The starting design is a 119-residue nanobody, modelled against a helical face and the adjoining loops of a glutaredoxin family protein from Actinomycetota.

Target sequence: MSELIFVTTDNCELCKKAENKIKFLKPFYQIREVDVQEDHKEFLLRVPVLIKNNKVIEEGIFSRLRVLINLFF

Starting design: QLQLVESGGGLVQPGGSLRLSCEASGFTFSTPDMGWYRQAPGKQRELVAFIDTGGNTLSADSVKGRFTISRDNAKNTVYLQMNSLRPEDTAIYYCAAIYEDGDDSDVYWGKGTPVTVSS

A model of the two together, with the target as the first chain:
């Protein structure tokens, strides 16, 4: 099962919305949440960010369609 | 209470066609994102086709050109037109609907409709 990294932070409304956008992927992907202040600090001003294979596949305001396009090319 | 009701599966010969329907019913509603997934015996469930609230679509490469997803927003119903069916399309087909309610979102799955493509 492939892994996705979800970079997020506390008290972030966009991050809560983004988590809800990708929740449907949980049966297919292992989603690992990472606090941006603890890891991936390069994204401190860009959260939320979704990463697969060290490539950013979605950030900011998430779209389910864009996520799916970037997962399946 | 939200429910997904799938229909249209069955036994069909290679090269044949089937049309699957999935009606999402519940209270007064926003239009969900919807999709079709399938699970063949011994395999993991995979995405077949996806349609967002605006009607934008995506299909898996394995079915592109043969399967078409569409929706009727007034009925919260999604369709999957399956043409040029092959034995490798044999699977249980599941509808999924994704609703957002400001505070949370949930994925609802149908119980599945079996499709068998065989001579």
């Amino acid at each position: 099962m492939s892994e996705l990294i979800f970079v997020t932070t506390d008290n972030c409304e966009l991050c809560k919305k983004a988590e809800n956008k990708i929740k449907f992927l949980k049966p297919f992907y292992q989603i690992r949440e990472v606090d941006v202040q603890e890891d991936h600090k390069e994204f401190l001003l860009r959260v939320p960010v979704l990463i697969k294979n060290n490539k950013v596949i979605e950030e900011g305001i998430f779209s389910r369609l864009r996520v799916l396009i970037n997962l399946f090319f | 209470q939200l429910q997904l009701v799938e229909s249209g599966g069955g036994l069909v010969q290679p090269g044949g066609s089937l049309r699957l329907s999935c009606e999402a019913s519940g209270f007064t509603f926003s239009t969900p994102d919807m999709g079709w997934y399938r699970q063949a015996p011994g395999k993991q469930r995979e995405l077949v086709a996806f349609i967002d609230t605006g009607g934008n679509t995506l299909s898996a490469d394995s079915v592109k050109g043969r399967f078409t997803i569409s929706r009727d927003n007034a009925k919260n119903t999604v369709y999957l037109q399956m043409n040029s069916l092959r034995p490798e399309d044999t699977a249980i087909y599941y509808c999924a609907a994704i609703y957002e309610d400001g505070d949370d979102s949930d994925v609802y799955w149908g119980k599945g409709t079996p499709v068998t493509v065989s001579s």

Residues are numbered sequentially along each chain, not by an antibody convention. All structures and binding outcomes here are predictions, with no experimental measurements behind them.

The binder's CDR2 residues F50, N56 and L58, with framework L47, cover a hydrophobic patch formed by target L65, L68, I69 and F72. Framework Y37, R45 and W109 gather around target F28, while I98 and V107 of CDR3 rest on target F24. Elsewhere the interface is polar: binder D33 pairs with target R64, E100 with target K21 and R64, and D104 with target K23, and binder S105 hydrogen-bonds to target N20 and K23.

Each mutant is built on and compared with the reference, the best design so far, which is initially the starting design.

## Mutant 1: E100W

With E100W in place, the binder is predicted to underperform the reference by a wide margin. The CDR3 glutamate forms salt bridges with target K21 and R64, whereas the tryptophan mutant cannot be placed reliably on the target. A bulky, neutral ring is probably a poor substitute for a carboxylate between these positive charges.

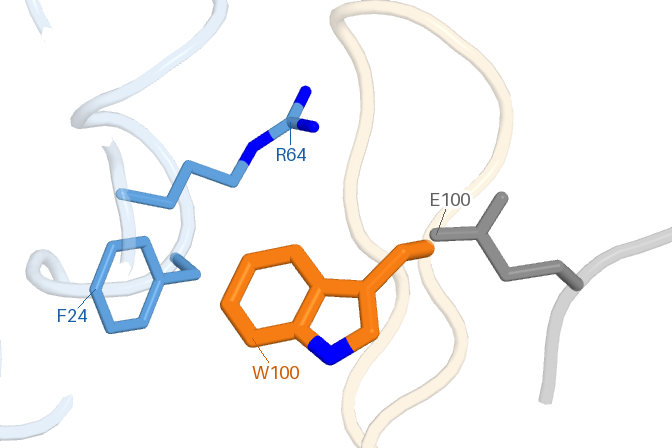
E100W near target F24 and R64, with the old binder overlaid on the new pose, the old side chain in gray, the new one in orange and target residues in blue. Dashes in these pictures mark polar contacts in a single prediction; the text goes by what most predictions agree on, which may be fewer bonds.

## Mutant 2: E100D

For E100D, the model expects binding to rise. Aspartate keeps the salt bridges to target K21 and R64 with a side chain one methylene shorter. The partners are unchanged, so the contacts alone do not explain the gain, though a shorter chain may lose less freedom on binding. E100D is carried forward into the reference.

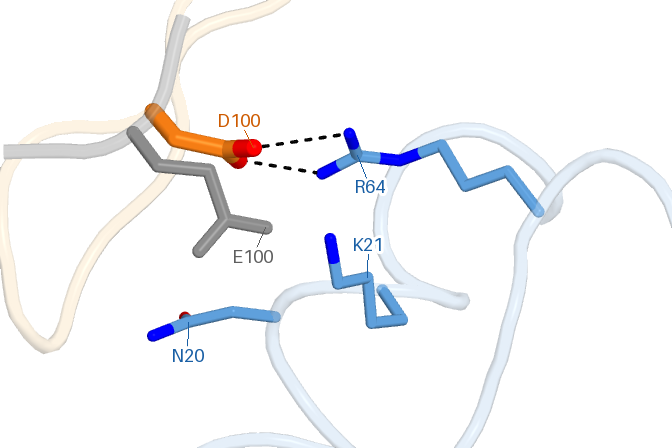
E100D with target N20, K21 and R64.

## Mutant 3: S105Q

The predicted outcome for S105Q, compared with the reference, is a loss. This CDR3 serine hydrogen-bonds to the backbone of target N20 and, through its own backbone, to target K23. Glutamine only grazes those residues. Binder D104 also loses its salt bridge to K23, and binder W109 its contact with target P27, suggesting that the longer side chain unseats the loop.

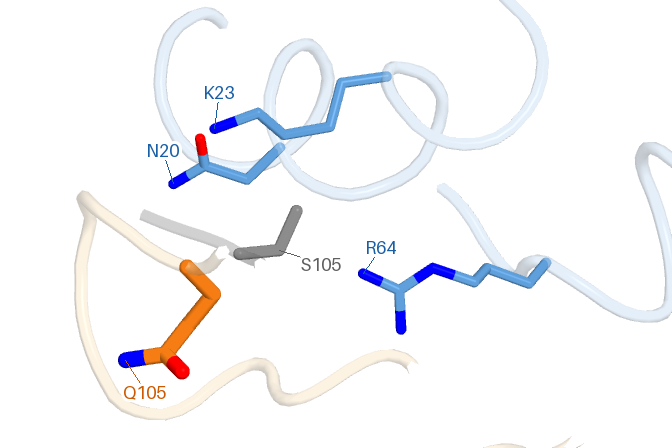
S105Q with target N20, K23 and R64.

## Mutant 4: D33W/V107W

Consider D33W/V107W, which is predicted to reduce binding sharply. In CDR1, W33 trades the salt bridge with target R64 for packing against target L65. In CDR3, W107 stays on target F24, hydrogen-bonds to its backbone and reaches target L68. The whole binder shifts, however: its F50 gains target F73, its L58 leaves L68, and its D103 and S105 lose their backbone hydrogen bonds to target N20 and K23. The large rings appear to win contacts at the expense of the overall fit, although neither swap can be blamed alone.

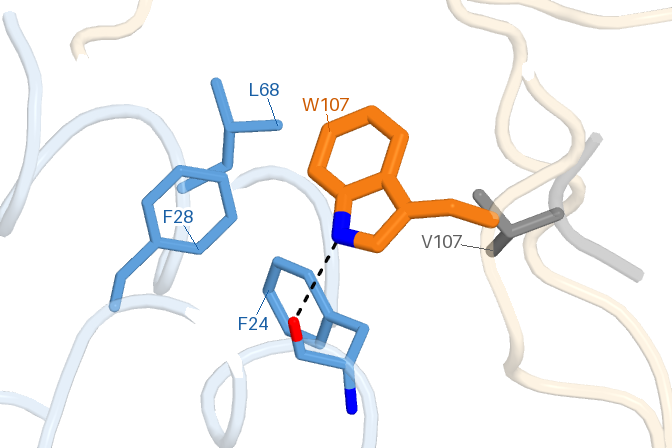
V107W with target F24, F28 and L68, the old binder overlaid on the new pose.

## Mutant 5: L58R

It would seem that L58R leaves predicted affinity for the target much lower. The CDR2 leucine lies against target L65, L68, I69 and F73, and with arginine no dependable binding arrangement emerges. The likely difficulty is fitting a long, charged side chain into a hydrophobic patch that offers it no countercharge.

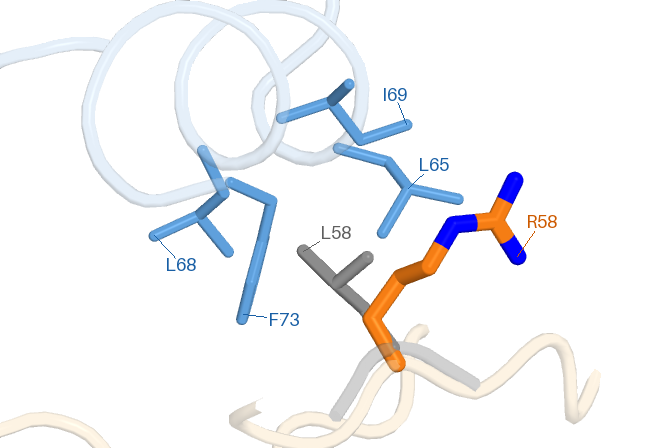
L58R with target L65, L68, I69 and F73.

## Mutant 6: S105R

With S105R in place, the modelled binder falls far short of the reference. Arginine gives up the serine's hydrogen bonds and merely brushes target K23. Although binder D100 adds packing against target K21, binder D103, D104 and W109 lose their respective contacts with target N20, K23 and P27. Size again seems to matter, and a positive charge near K23 may add to the cost.

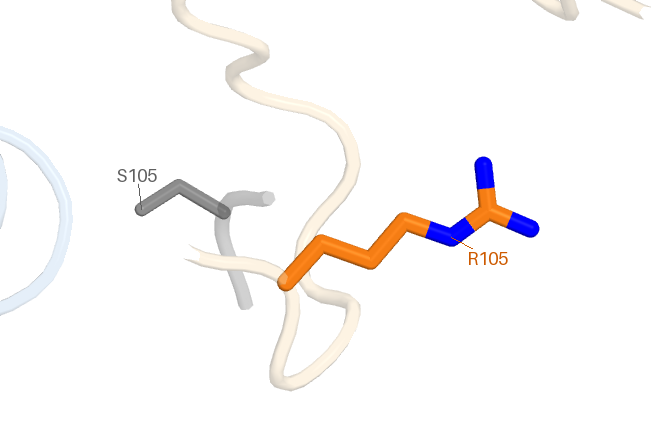
S105R, with the old binder overlaid on the new pose and no target residue near enough to draw.

## Mutant 7: D33Y/I98A

For D33Y/I98A, the model expects binding to fall steeply. In the reference, binder D33 pairs with target R64, while binder I98 leans on that arginine and on target F24. The mutant's placement is too uncertain for its contacts to be read. Removing a charge partner and a hydrophobic support from around R64 could explain the result, but the effects cannot be separated.

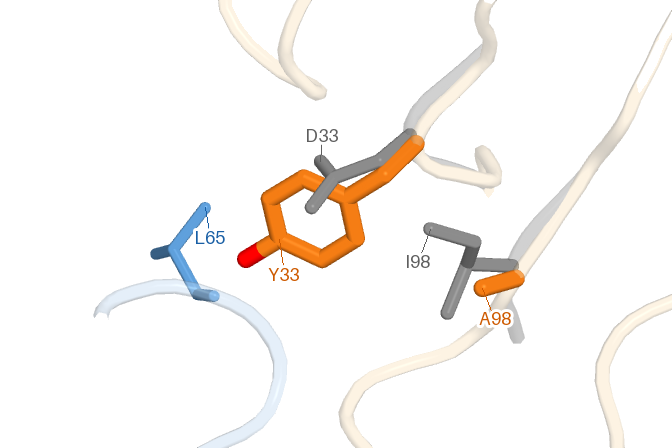
D33Y/I98A with target L65, the old binder overlaid on the new pose.

## Mutant 8: D33Y/D103Q

Set against the reference, the computed outcome for D33Y/D103Q is a heavy loss. The swaps alter the CDR1 partner of target R64 and a CDR3 residue whose backbone hydrogen-bonds to target N20, and no trustworthy complex results. Every mutant so far that replaces binder D33 fares badly, which points to its salt bridge, although each also carries a second swap.

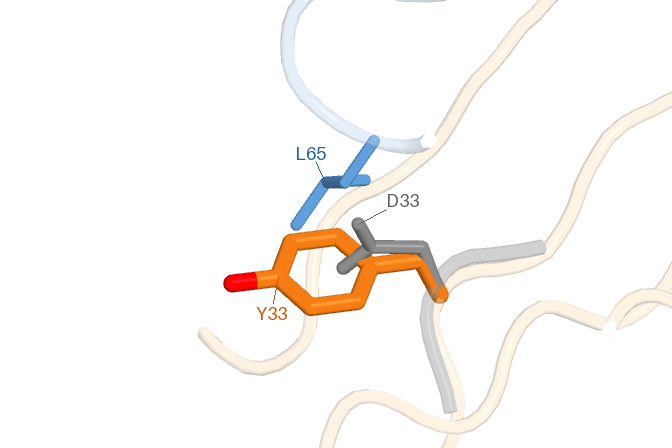
D33Y with target L65, the old binder overlaid on the new pose.

## Mutant 9: D104M

Take D104M, for which the prediction is reduced binding. The CDR3 aspartate forms a salt bridge with target K23, whereas methionine makes only glancing contact with target N20. Binder W109 also comes away from target P27. The neutral side chain apparently finds no hydrophobic surface to make up for the lost ion pair.

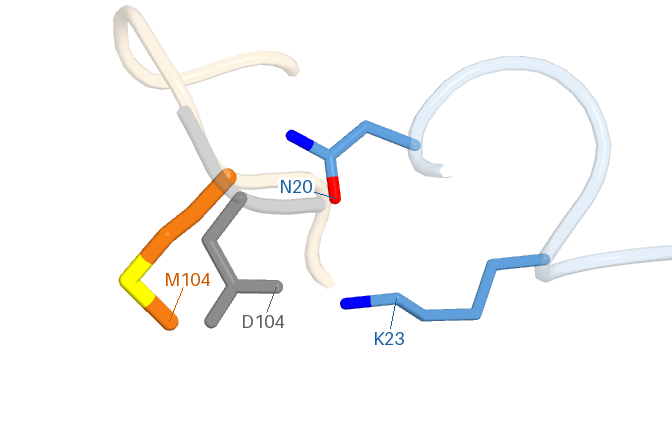
D104M with target N20 and K23.

## Mutant 10: S59Y/D103L

S59Y/D103L appears to leave the computed affinity lower. Position 59 in CDR2 only skims target F73, whether as serine or tyrosine. Binder L103 keeps the hydrogen bond to target N20, as a bond made by the backbone can survive a change of side chain. Elsewhere, binder D100 gains packing against target R64 and binder W109 loses target P27. These small changes do not clearly explain the loss.

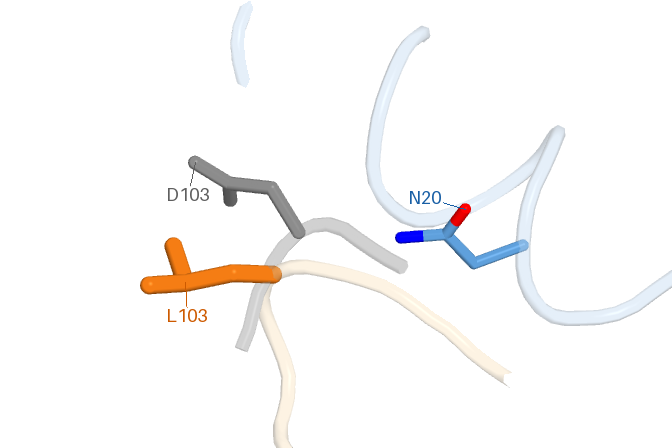
D103L with target N20.

## Mutant 11: D106E

Carrying D106E, the binder is predicted to trail the reference. This CDR3 aspartate has only marginal contact with target K23, and glutamate has no persistent partner on the target. The contacts offer little explanation, though an effect on loop shape is possible.

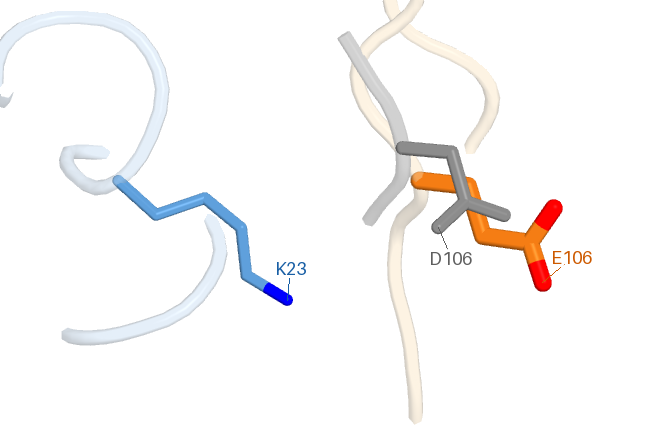
D106E with target K23.

## Mutant 12: D104E

For D104E, binding is expected to fall. Glutamate retains the negative charge, yet loses the salt bridge to target K23 and scarcely reaches target N20. Taken with D104M, this suggests that the ion pair depends on the length of the side chain as well as its charge.

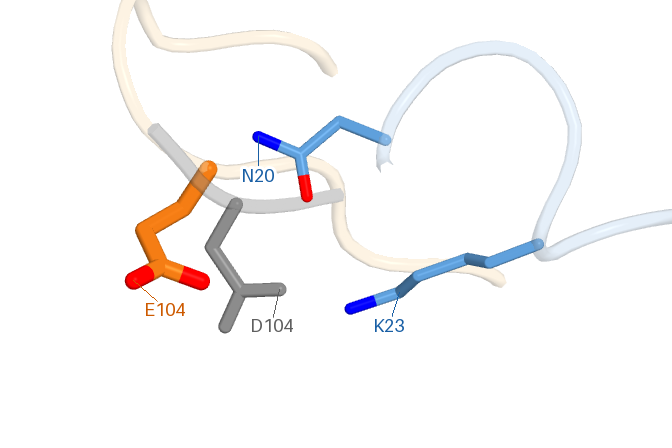
D104E with target N20 and K23.

## Mutant 13: S105Y

The modelled outcome for S105Y, relative to the reference, is a large loss. In place of the serine's hydrogen bonds, tyrosine lies against target N20 and K23 and bonds to the backbone of target F24. As with glutamine and arginine, binder D104 loses its salt bridge to K23 and binder W109 parts from target P27. That such different side chains cause the same disruption points to bulk as the shared problem.

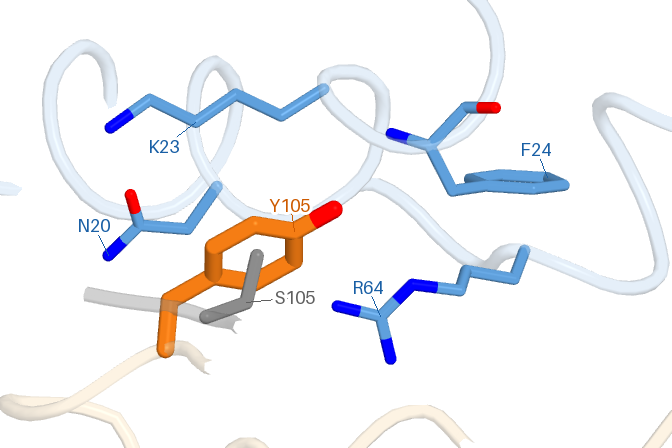
S105Y with target N20, K23, F24 and R64.

## Mutant 14: S105T

Consider S105T, which is predicted to enhance binding. Threonine keeps the backbone hydrogen bond to target K23 and packs against target N20 instead of hydrogen-bonding to it. Elsewhere, binder L47 loses contact with target L68. The added methyl group may be small enough to improve the fit without displacing the loop. S105T joins E100D in the reference.

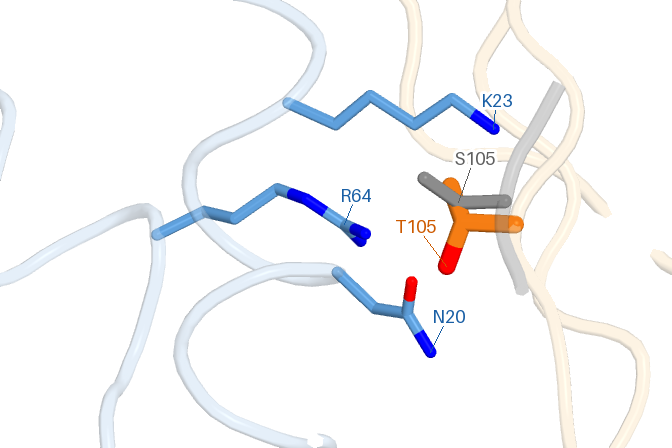
S105T with target N20, K23 and R64.

## Mutant 15: F50M

It would seem that F50M leaves the modelled affinity far lower. The CDR2 phenylalanine spans target R64, L65 and L68, where the charged and hydrophobic regions meet. The methionine mutant finds no convincing position on the target. A flexible chain, though still hydrophobic, probably cannot reproduce the broad, rigid face of the ring.

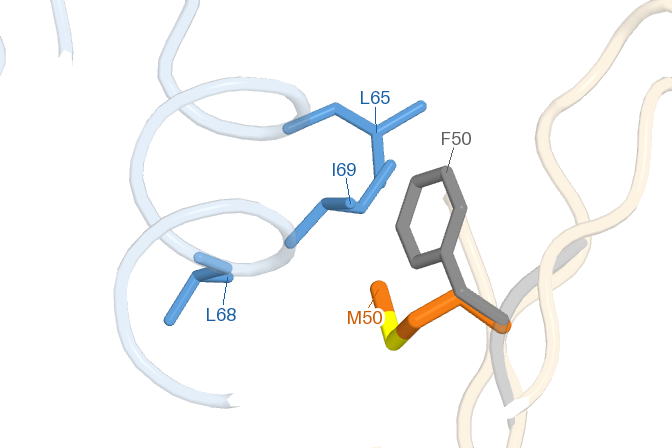
F50M with target L65, L68 and I69, the old binder overlaid on the new pose.

## Mutant 16: L58Y

With L58Y in place, the binder is predicted to perform far below the reference. Tyrosine retains the leucine's contacts with target L68, I69 and F72 but loses L65. Binder T105 gains hydrogen bonds to target N20 and R64. In the framework, however, L47 exchanges target F28 and F72 for L68, and R45 loses its hydrogen bond to the backbone of target P27. The larger ring may disturb the seating of the neighbouring framework.

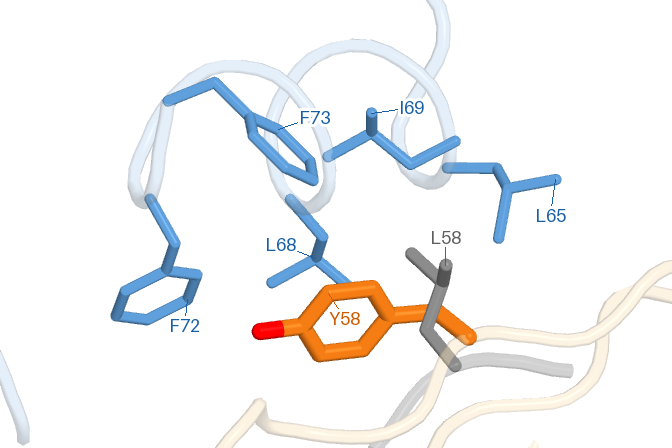
L58Y with target L65, L68, I69, F72 and F73.

## Mutant 17: L58V/V107T

For L58V/V107T, the model expects binding to rise. The smaller V58 still meets target L65, L68, I69 and F72, while T107 keeps only a trace of the valine's contact with target F24. Binder T105 gains packing against target K23, and the binder's own K64 leaves target F73. Valine may cover the hydrophobic patch with less crowding, but neither swap is tested alone, so the gain belongs to the pair. Both are carried forward.

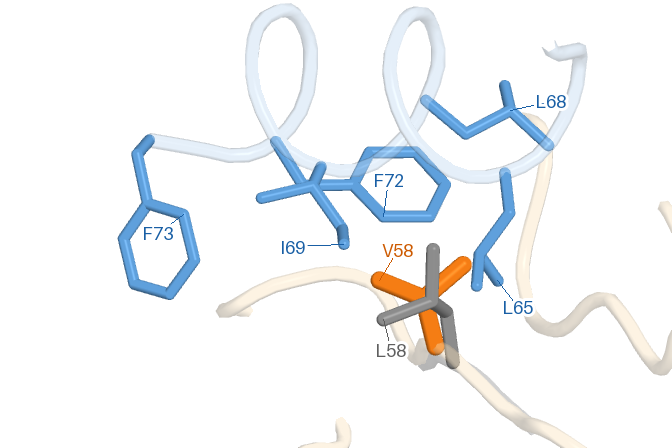
L58V with target L65, L68, I69, F72 and F73.

## The resulting design

The best design of the series is E100D/S105T/L58V/V107T. Its predicted binding ranks far above that of the starting design, and its interface is modelled with confidence.

Final design: QLQLVESGGGLVQPGGSLRLSCEASGFTFSTPDMGWYRQAPGKQRELVAFIDTGGNTVSADSVKGRFTISRDNAKNTVYLQMNSLRPEDTAIYYCAAIYDDGDDTDTYWGKGTPVTVSS

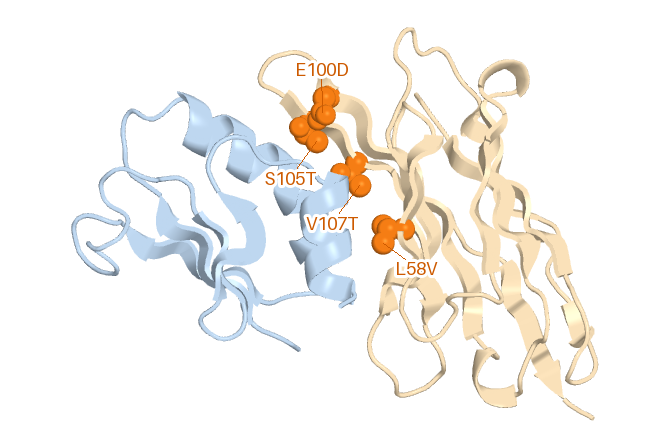
The whole final complex, with the target in pale blue, the binder in pale orange and the side chains that differ from the start as orange spheres.

## What this target wants from a binder

Opposite the target's basic residues, the predictions favor short acidic side chains. Aspartate at binder position 100 pairs with target K21 and R64, and binder D33 also engages R64, although the evidence for keeping it comes only from paired swaps. Aspartate is likewise preferred to glutamate at binder positions 104 and 106, even though neither is among the final design's main contacts. Beside target N20 and K23, binder position 105 calls for a small residue, with threonine the best of those tried.

On the hydrophobic surface, the predictions favor phenylalanine at binder position 50 and a compact aliphatic residue at 58, either leucine or, together with T107, valine. The best design also retains I98 against target F24 and R64, and framework Y37, R45, L47 and W109 around target F28.

The predictions argue against bulky side chains at binder positions 100 and 105, a charged or aromatic residue at 58, and removal of the acids that face the target's lysines and arginine. A larger side chain can make new contacts of its own while costing its neighbours theirs, and on this target the favored swaps are modest ones that preserve the overall fit.